# Editing a Two-Helix Minibinder Against a SnoaL-Like Protein

The target was a bacterial SnoaL-like domain-containing protein: MSSSEAALALGRTFHQALVSADWSGIRALLHDDATWTLPGDNTISGTADGADAVVERAQRIASYGLDFKLLHLLVSRENLALSLHNTARREDVVLDEHLATVCRLRDGKIASIETYLSDVPGMNAFFV

The starting design was a 64-residue minibinder: SEIDKQIKAANEMLSEYTKKYAAKKQEMRESGEATEEEEEGSRSNFQKMAGFLRGILRILRSLQ

The predicted pose of the binder on its target:
């Protein structure tokens, strides 16, 4: 299996683990010192430092009842990007976010994650 | 081919994100209540995303 094919498979595994709330599955894809950075000023923003913190953030995001639709997977060198359409509704607040989660890979595992958002104010309004 | 699929995906992402940013920028302008910091934060976030996608496209096109 080429490194590109392995990275694409990792991306599909990551997304499936999110959808199924398979947190040990997420943890298995991360280096111990993995990080995750999200912009904004909300309950899930900033840098999660360390794999346990990364998993905790994923759990926190999912606790809001999100639908995680995977639109595209991109692989370039040691980067894997997931294009997601995340939706949710909470009373009169709607989340409708198109984002890219970019994972830098090292030795077949995620070393760092950076998420690029299309609507930071909407994320701030939803994640309270 | 897989490269062609990824080029198409990257172009669709860029188009989708550009549309979302343009709509949000117009919304902030019409409200008149967005601070300069909020406008710059939105612009910076979009520029980072667009830069990443254009970088991927450059690499993918070189592999054709």
């Amino acid at each position: 299996m080429s490194s590109s094919e392995a990275a694409l498979a990792l991306g599909r595994t990551f997304h499936q683990a999110l959808v199924s709330a398979d947190w040990s599955g997420i943890r298995a894809l991360l280096h111990d010192d993995a990080t995750w950075t999200l912009p904004g000023d909300n309950t899930i923003s900033g840098t999660a430092d360390g794999a346990d913190a990364v998993v905790e953030r994923a759990q926190r995001i999912a606790s809001y009842g999100l639908d995680f639709k995977l639109l595209h997977l991109l692989v370039s060198r040691e980067n894997l990007a997931l294009s997601l359409h995340n939706t949710a509704r909470r009373e009169d607040v709607v989340l409708d976010e198109h984002l890219a989660t970019v994972c830098r890979l090292r030795d077949g595992k995620i070393a760092s994650i950076e998420t690029y958002l299309s609507d930071v104010p909407g994320m701030n309004a939803f994640f309270v | 081919s897989e490269i062609d699929k990824q080029i198409k995906a990257a172009n669709e992402m860029l188009s989708e994100y550009t549309k979302k940013y343009a709509a949000k920028k117009q919304e902030m302008r019409e409200s008149g209540e967005a601070t300069e910091e909020e406008e710059e934060g939105s612009r910076s976030n979009f520029q980072k995303m667009a830069g990443f996608l254009r970088g991927i496209l450059r690499i993918l096109r070189s592999l054709q």

The site lay mostly on the target's strands, with hydrophobic Leu74, Ala100, Val102 and Tyr116 alongside polar His72, Arg77, Asp96 and Asp119. The binder laid two helices across it.

Nothing was measured: effects on binding were estimated from predicted complexes and how their interfaces scored. Each mutant was made from, and compared with, the best design so far, called the reference.

## 1. A9R

A9R, in the binder's first helix, underperformed the reference in silico. Ala9 had rested against the target's His72. The mutant could not be placed reliably, so it is only an inference that a long, charged arginine fitted poorly there.

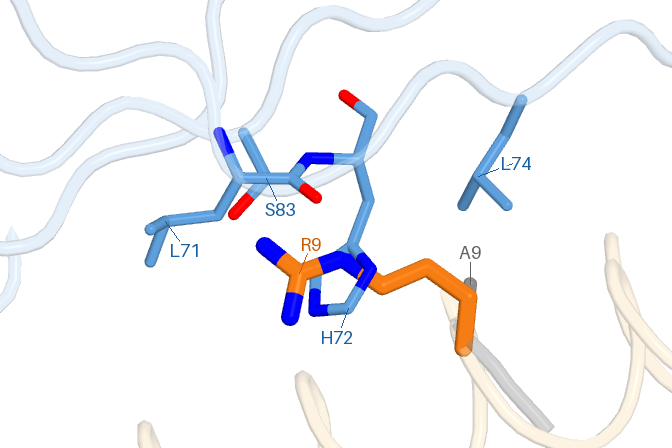
A9R overlaid on the reference pose near target His72 and Leu74, with the old side chain gray, the new one orange and target residues blue. The close-ups each come from a single predicted structure, whose polar contacts are dashed; the text counts only contacts that most of the models share.

## 2. Y17K

The predicted effect of Y17K was negative. From the first helix, Tyr17 had contacted target His98 and Leu99 and hydrogen-bonded to the backbone of Leu99 and Ala100. The mutant's binding mode was uncertain, but lysine probably could not replace that combination of ring and hydroxyl.

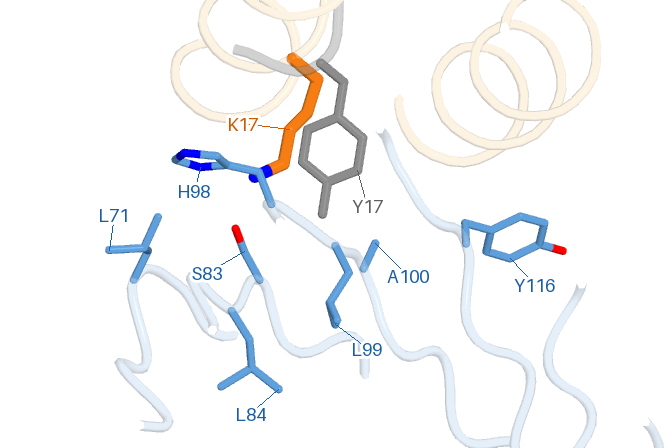
Y17K beside target His98, Leu99 and Ala100.

## 3. M49R

M49R made the design far less likely to bind, by the model. Met49, in the second helix, had nestled against target Ala100 and Tyr116. No dependable complex emerged with arginine, plausibly because burying a charge on a hydrophobic patch is costly.

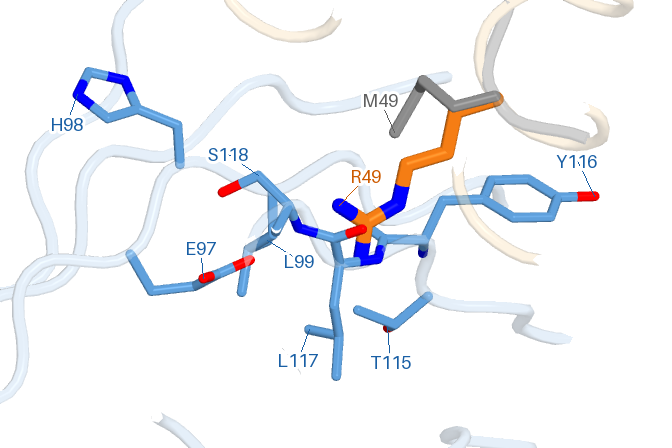
M49R overlaid on the reference pose near target Leu99, Tyr116 and Leu117.

## 4. I59Y

I59Y scored far above the reference and took its place. Near the end of the second helix, both isoleucine and tyrosine lay against target Arg77, so no new partner explained the gain. A flat aromatic ring may suit arginine's positively charged guanidinium group better than a branched aliphatic chain does.

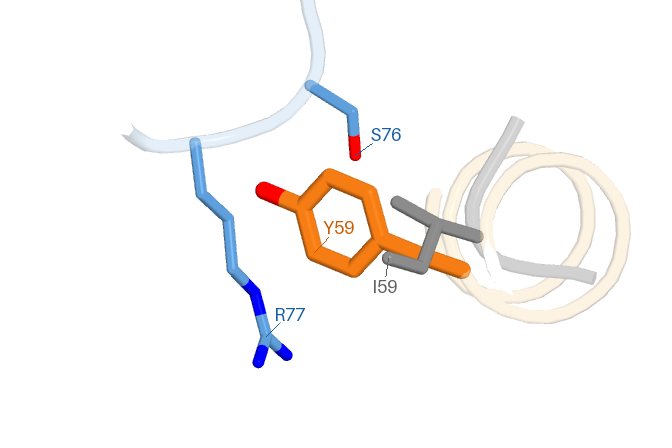
I59Y with target Ser76 and Arg77.

## 5. K20E

K20E had a strongly negative predicted effect. Lys20, in the first helix, had formed a salt bridge and a backbone hydrogen bond with target Asp96 while touching Ser118. Glutamate only contacted target His98. Reversing the charge probably turned attraction to Asp96 into repulsion.

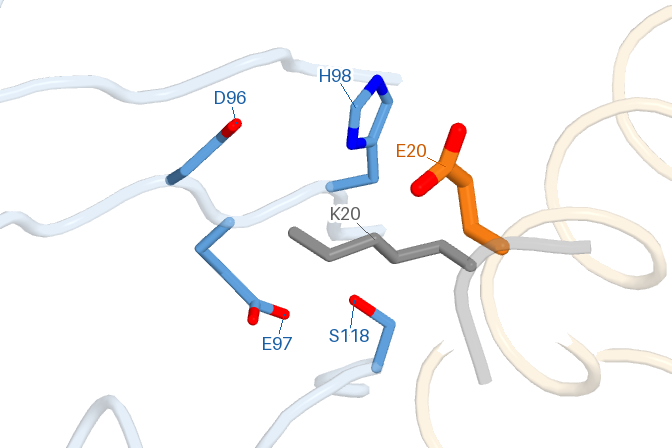
K20E among target Asp96, His98 and Ser118.

## 6. S42T+N45Q

The second-helix pair S42T+N45Q outperformed the reference in silico, and both edits were carried forward. Ser42 had only grazed target Val120 and Pro121, whereas Thr42 hydrogen-bonded to the Val120 backbone. The longer Gln45 kept asparagine's packing and backbone hydrogen bond with target Leu117 and also reached Pro39 and Tyr116. Contacts shifted elsewhere too, and neither edit could be credited alone.

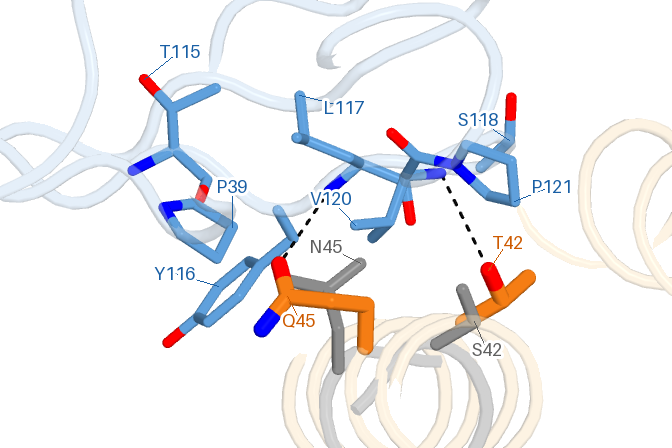
S42T+N45Q near target Pro39, Tyr116, Leu117 and Val120.

## 7. A10L+M49I

With A10L+M49I, the design scored far below the reference. Binder Ala10 had touched target Leu74, while binder Met49 had covered target Ala100, Tyr116 and Leu117. The mutant's placement was unreliable. Extra bulk at position 10, a shorter branched chain at 49, or both could have spoiled the fit.

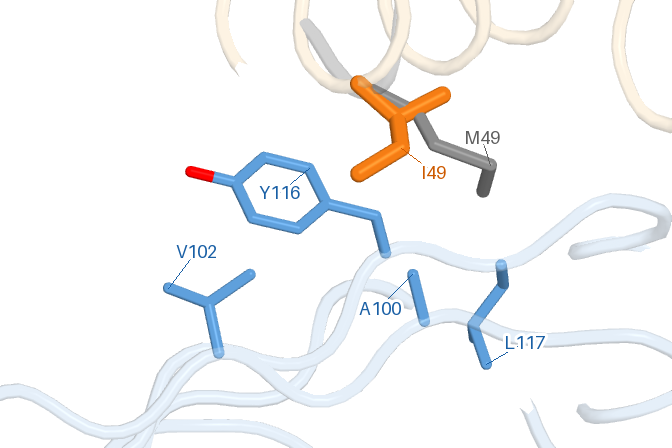
The M49I edit with target Ala100, Val102, Tyr116 and Leu117.

## 8. A10Y

By the model, A10Y was much less likely to bind. The prediction gave no trustworthy arrangement, but tyrosine may have been too large for the space where the first helix's Ala10 met target Leu74.

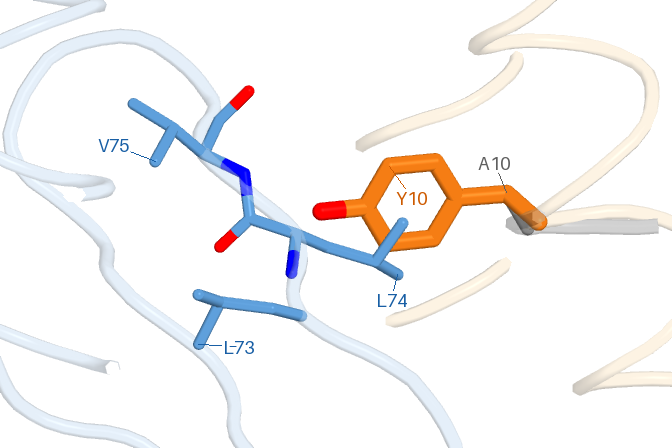
A10Y overlaid on the reference pose beside target Leu73, Leu74 and Val75.

## 9. M13Y

M13Y, in the first helix, underperformed by a wide margin in silico. Tyrosine kept methionine's contacts with target His72 and Ser83, traded Leu74 for Ala100, and hydrogen-bonded to the Leu99 and Ala100 backbone. Meanwhile, binder Tyr17 lost its hydrogen bond to Ser83 and its contact with Ala100, suggesting that the two tyrosines competed for one spot.

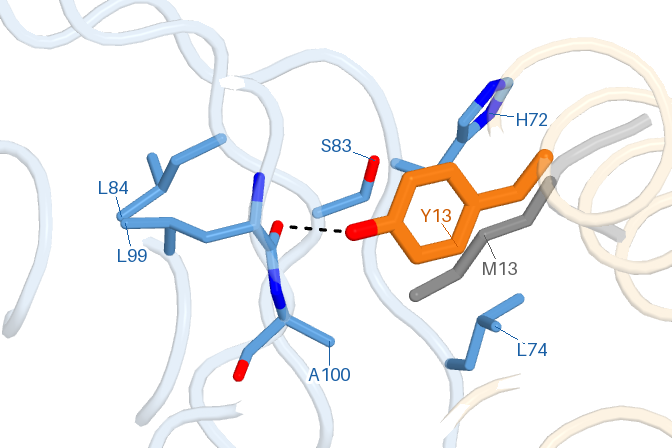
M13Y among target His72, Leu74, Ser83, Leu99 and Ala100.

## 10. A10G

A10G scored about level with the reference and was not kept. Glycine gave up most of alanine's contact with target Leu74, and binder Tyr17 lost its hydrogen bond to target Ser83. Neither interaction appeared essential.

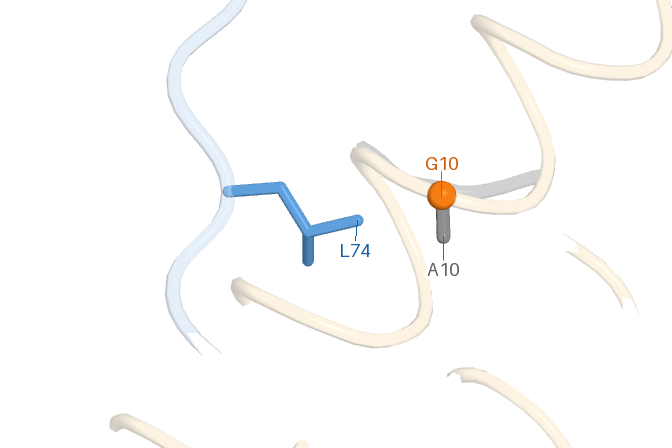
A10G next to target Leu74.

## 11. A9F+E12M

The predicted effect of A9F+E12M was strongly negative. Binder Ala9 had only brushed target His72 and Leu74. Phe9 pressed against His72, as did Met12 in place of Glu12. These contacts did not explain the drop, though crowding or loss of the negative charge might have contributed.

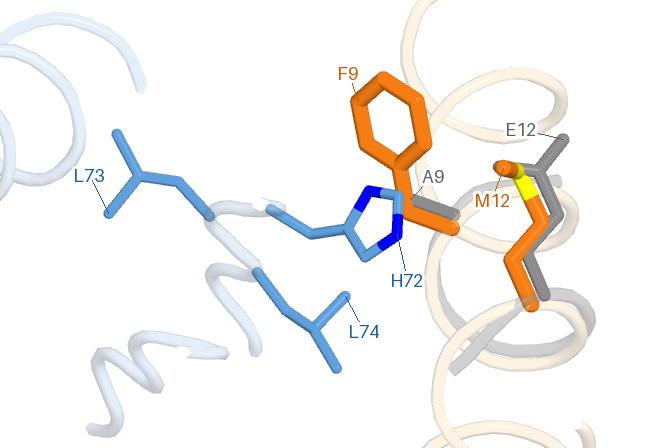
A9F+E12M beside target His72, Leu73 and Leu74.

## 12. K24I

K24I was more likely to bind, by the model, and became the reference. This first-helix edit kept contact with target Asp119 but gave up the salt bridge, and binder Glu27 ended up near that like charge. However, binder Lys20 regained its salt bridge to target Asp96 and its contact with Ser118, which may have outweighed the costs.

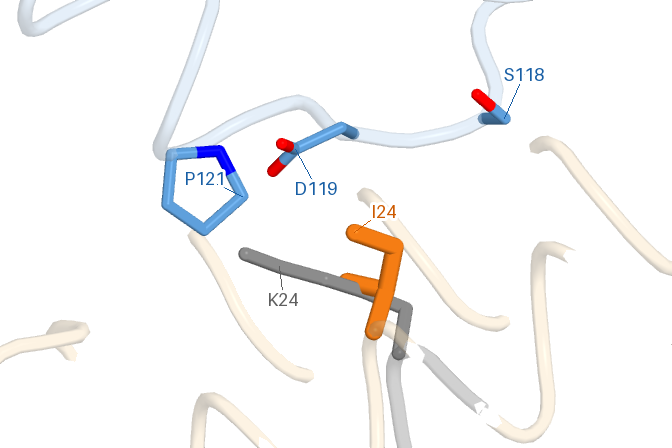
K24I with target Ser118, Asp119 and Pro121.

## 13. E2K

E2K had a roughly neutral predicted effect and was left behind. The binder's Glu2 had scarcely reached target Leu8, while lysine formed a salt bridge with target Glu5. An ion pair so near the chain ends may be too exposed to add much.

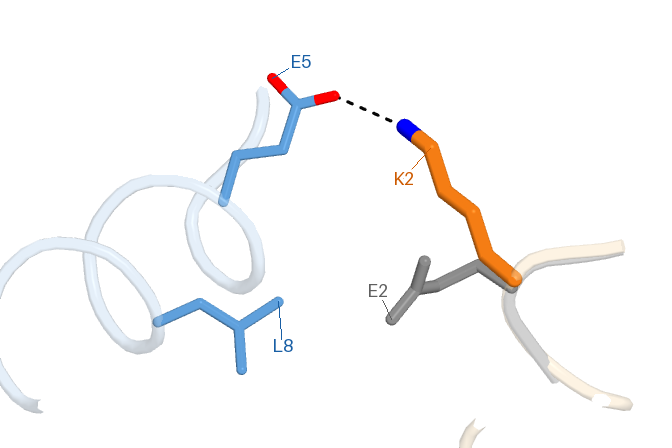
E2K near target Glu5 and Leu8.

## 14. Q45I

Q45I scored below the reference. Isoleucine kept the contacts with target Pro39 and Leu117 and added Tyr116, but its side chain could not hydrogen-bond to the Leu117 backbone. That bond probably mattered more than extra packing, although other losses included binder Lys20's salt bridge.

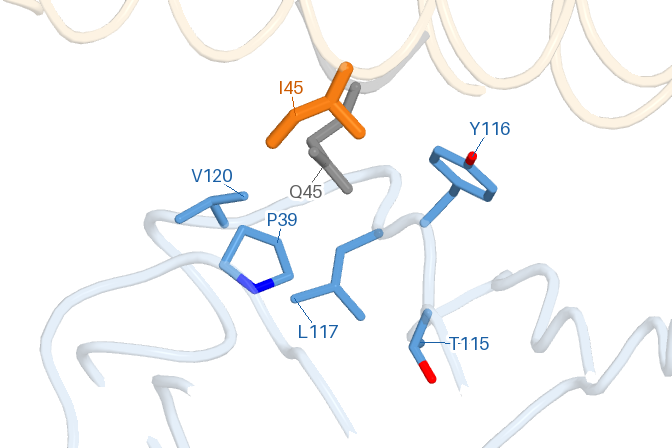
Q45I among target Pro39, Tyr116 and Leu117.

## 15. E38L

In silico, the second-helix edit E38L underperformed. Leucine still lay against target Pro121 but lacked glutamate's hydrogen bond to Asn124. The binder's Met28 and Ala34 also lost touch with Pro121, and its Lys20 lost the salt bridge. Glu38 may have helped seat this end of the binder.

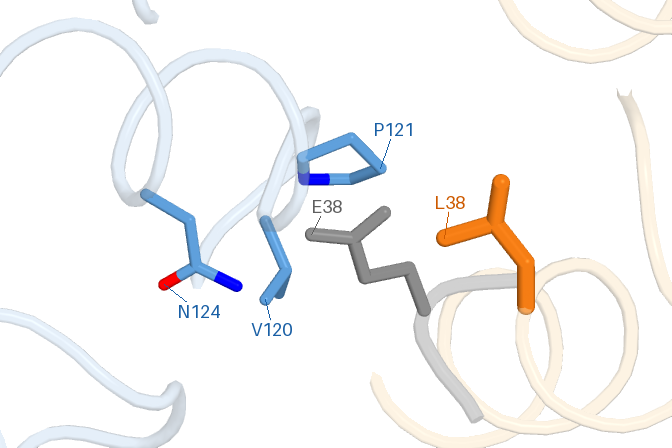
E38L with target Val120, Pro121 and Asn124.

## 16. Y59H

Y59H was about as likely to bind as the reference, by the model, so tyrosine stayed. Histidine remained against target Arg77 and added a hydrogen bond to it. A smaller aromatic ring apparently served equally well.

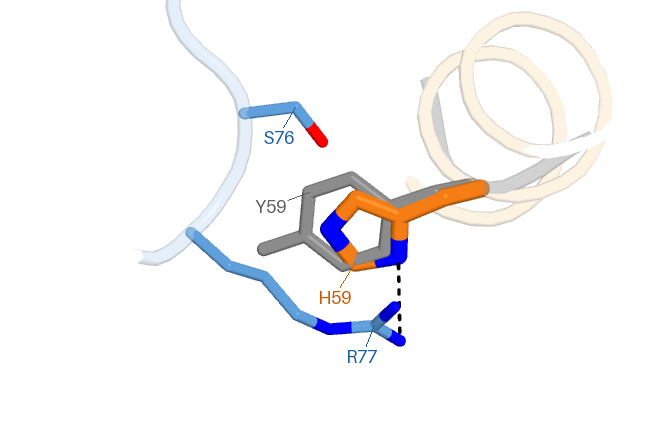
Y59H beside target Ser76 and Arg77.

## 17. Y59L

For Y59L, the predicted effect was negative. Leucine still touched target Arg77, but binder Thr42 lost its hydrogen bond to target Val120, and binder Gln45 and Phe52 lost some packing. As with isoleucine, an aliphatic chain seemed a poorer partner for arginine than a ring.

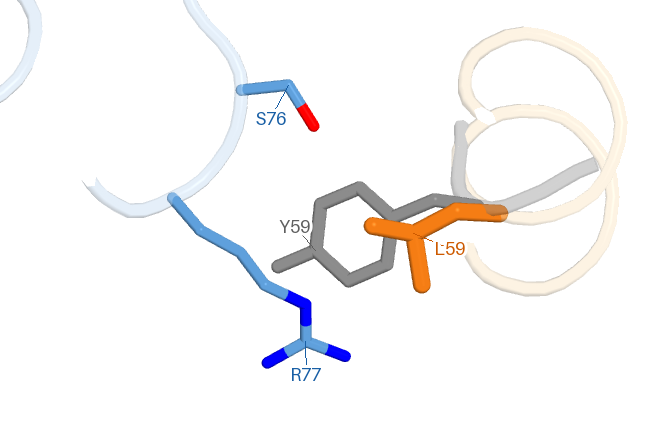
Y59L near target Ser76 and Arg77.

## 18. A10V

A10V scored on a par with the reference and was not adopted. Valine rested on target Leu74 as alanine had, suggesting room for a modestly larger side chain but no reward for it.

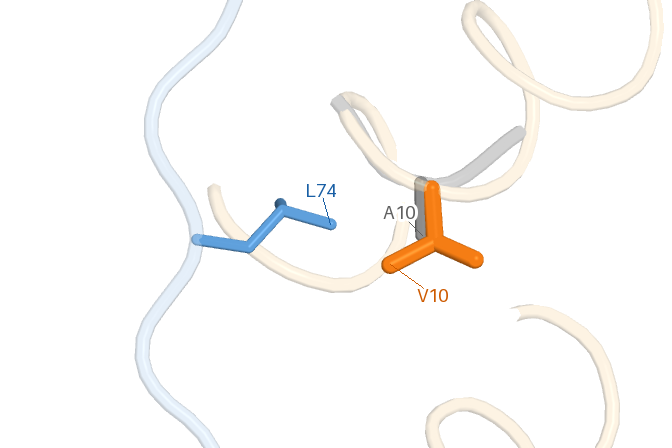
A10V beside target Leu74.

## What this target wants from a binder

The best design carried K24I+S42T+N45Q+I59Y and scored far above the start, with a confidently predicted interface: SEIDKQIKAANEMLSEYTKKYAAIKQEMRESGEATEEEEEGTRSQFQKMAGFLRGILRYLRSLQ

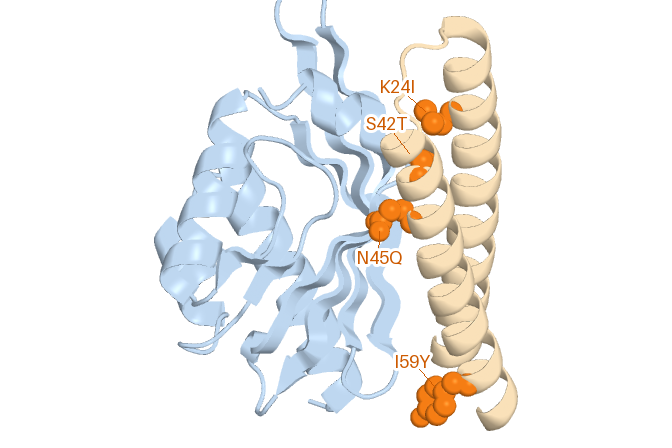
The final complex, with the target pale blue, the binder pale orange and side chains that differ from the start as orange spheres.

At the center of the interface, the predictions favored keeping the binder's flexible, hydrophobic Met13 and Met49, with Tyr17 bonding to the target's strand backbone. Position 10 tolerated small residues, from glycine to valine. Position 59 did best with an aromatic ring, tyrosine or histidine, against target Arg77.

Around that center, the predictions favored well-placed polar groups on the binder: Lys20 for target Asp96, Glu38 for target Asn124, and the jointly introduced Thr42 and Gln45 for the target backbone at Val120 and Leu117. Not every salt bridge helped, since isoleucine scored above lysine at position 24.

The predictions disfavored arginine at binder positions 9 and 49, lysine at 17, tyrosine at 10 and 13, a negative charge at 20, and aliphatic replacements at 38, 45 and 59.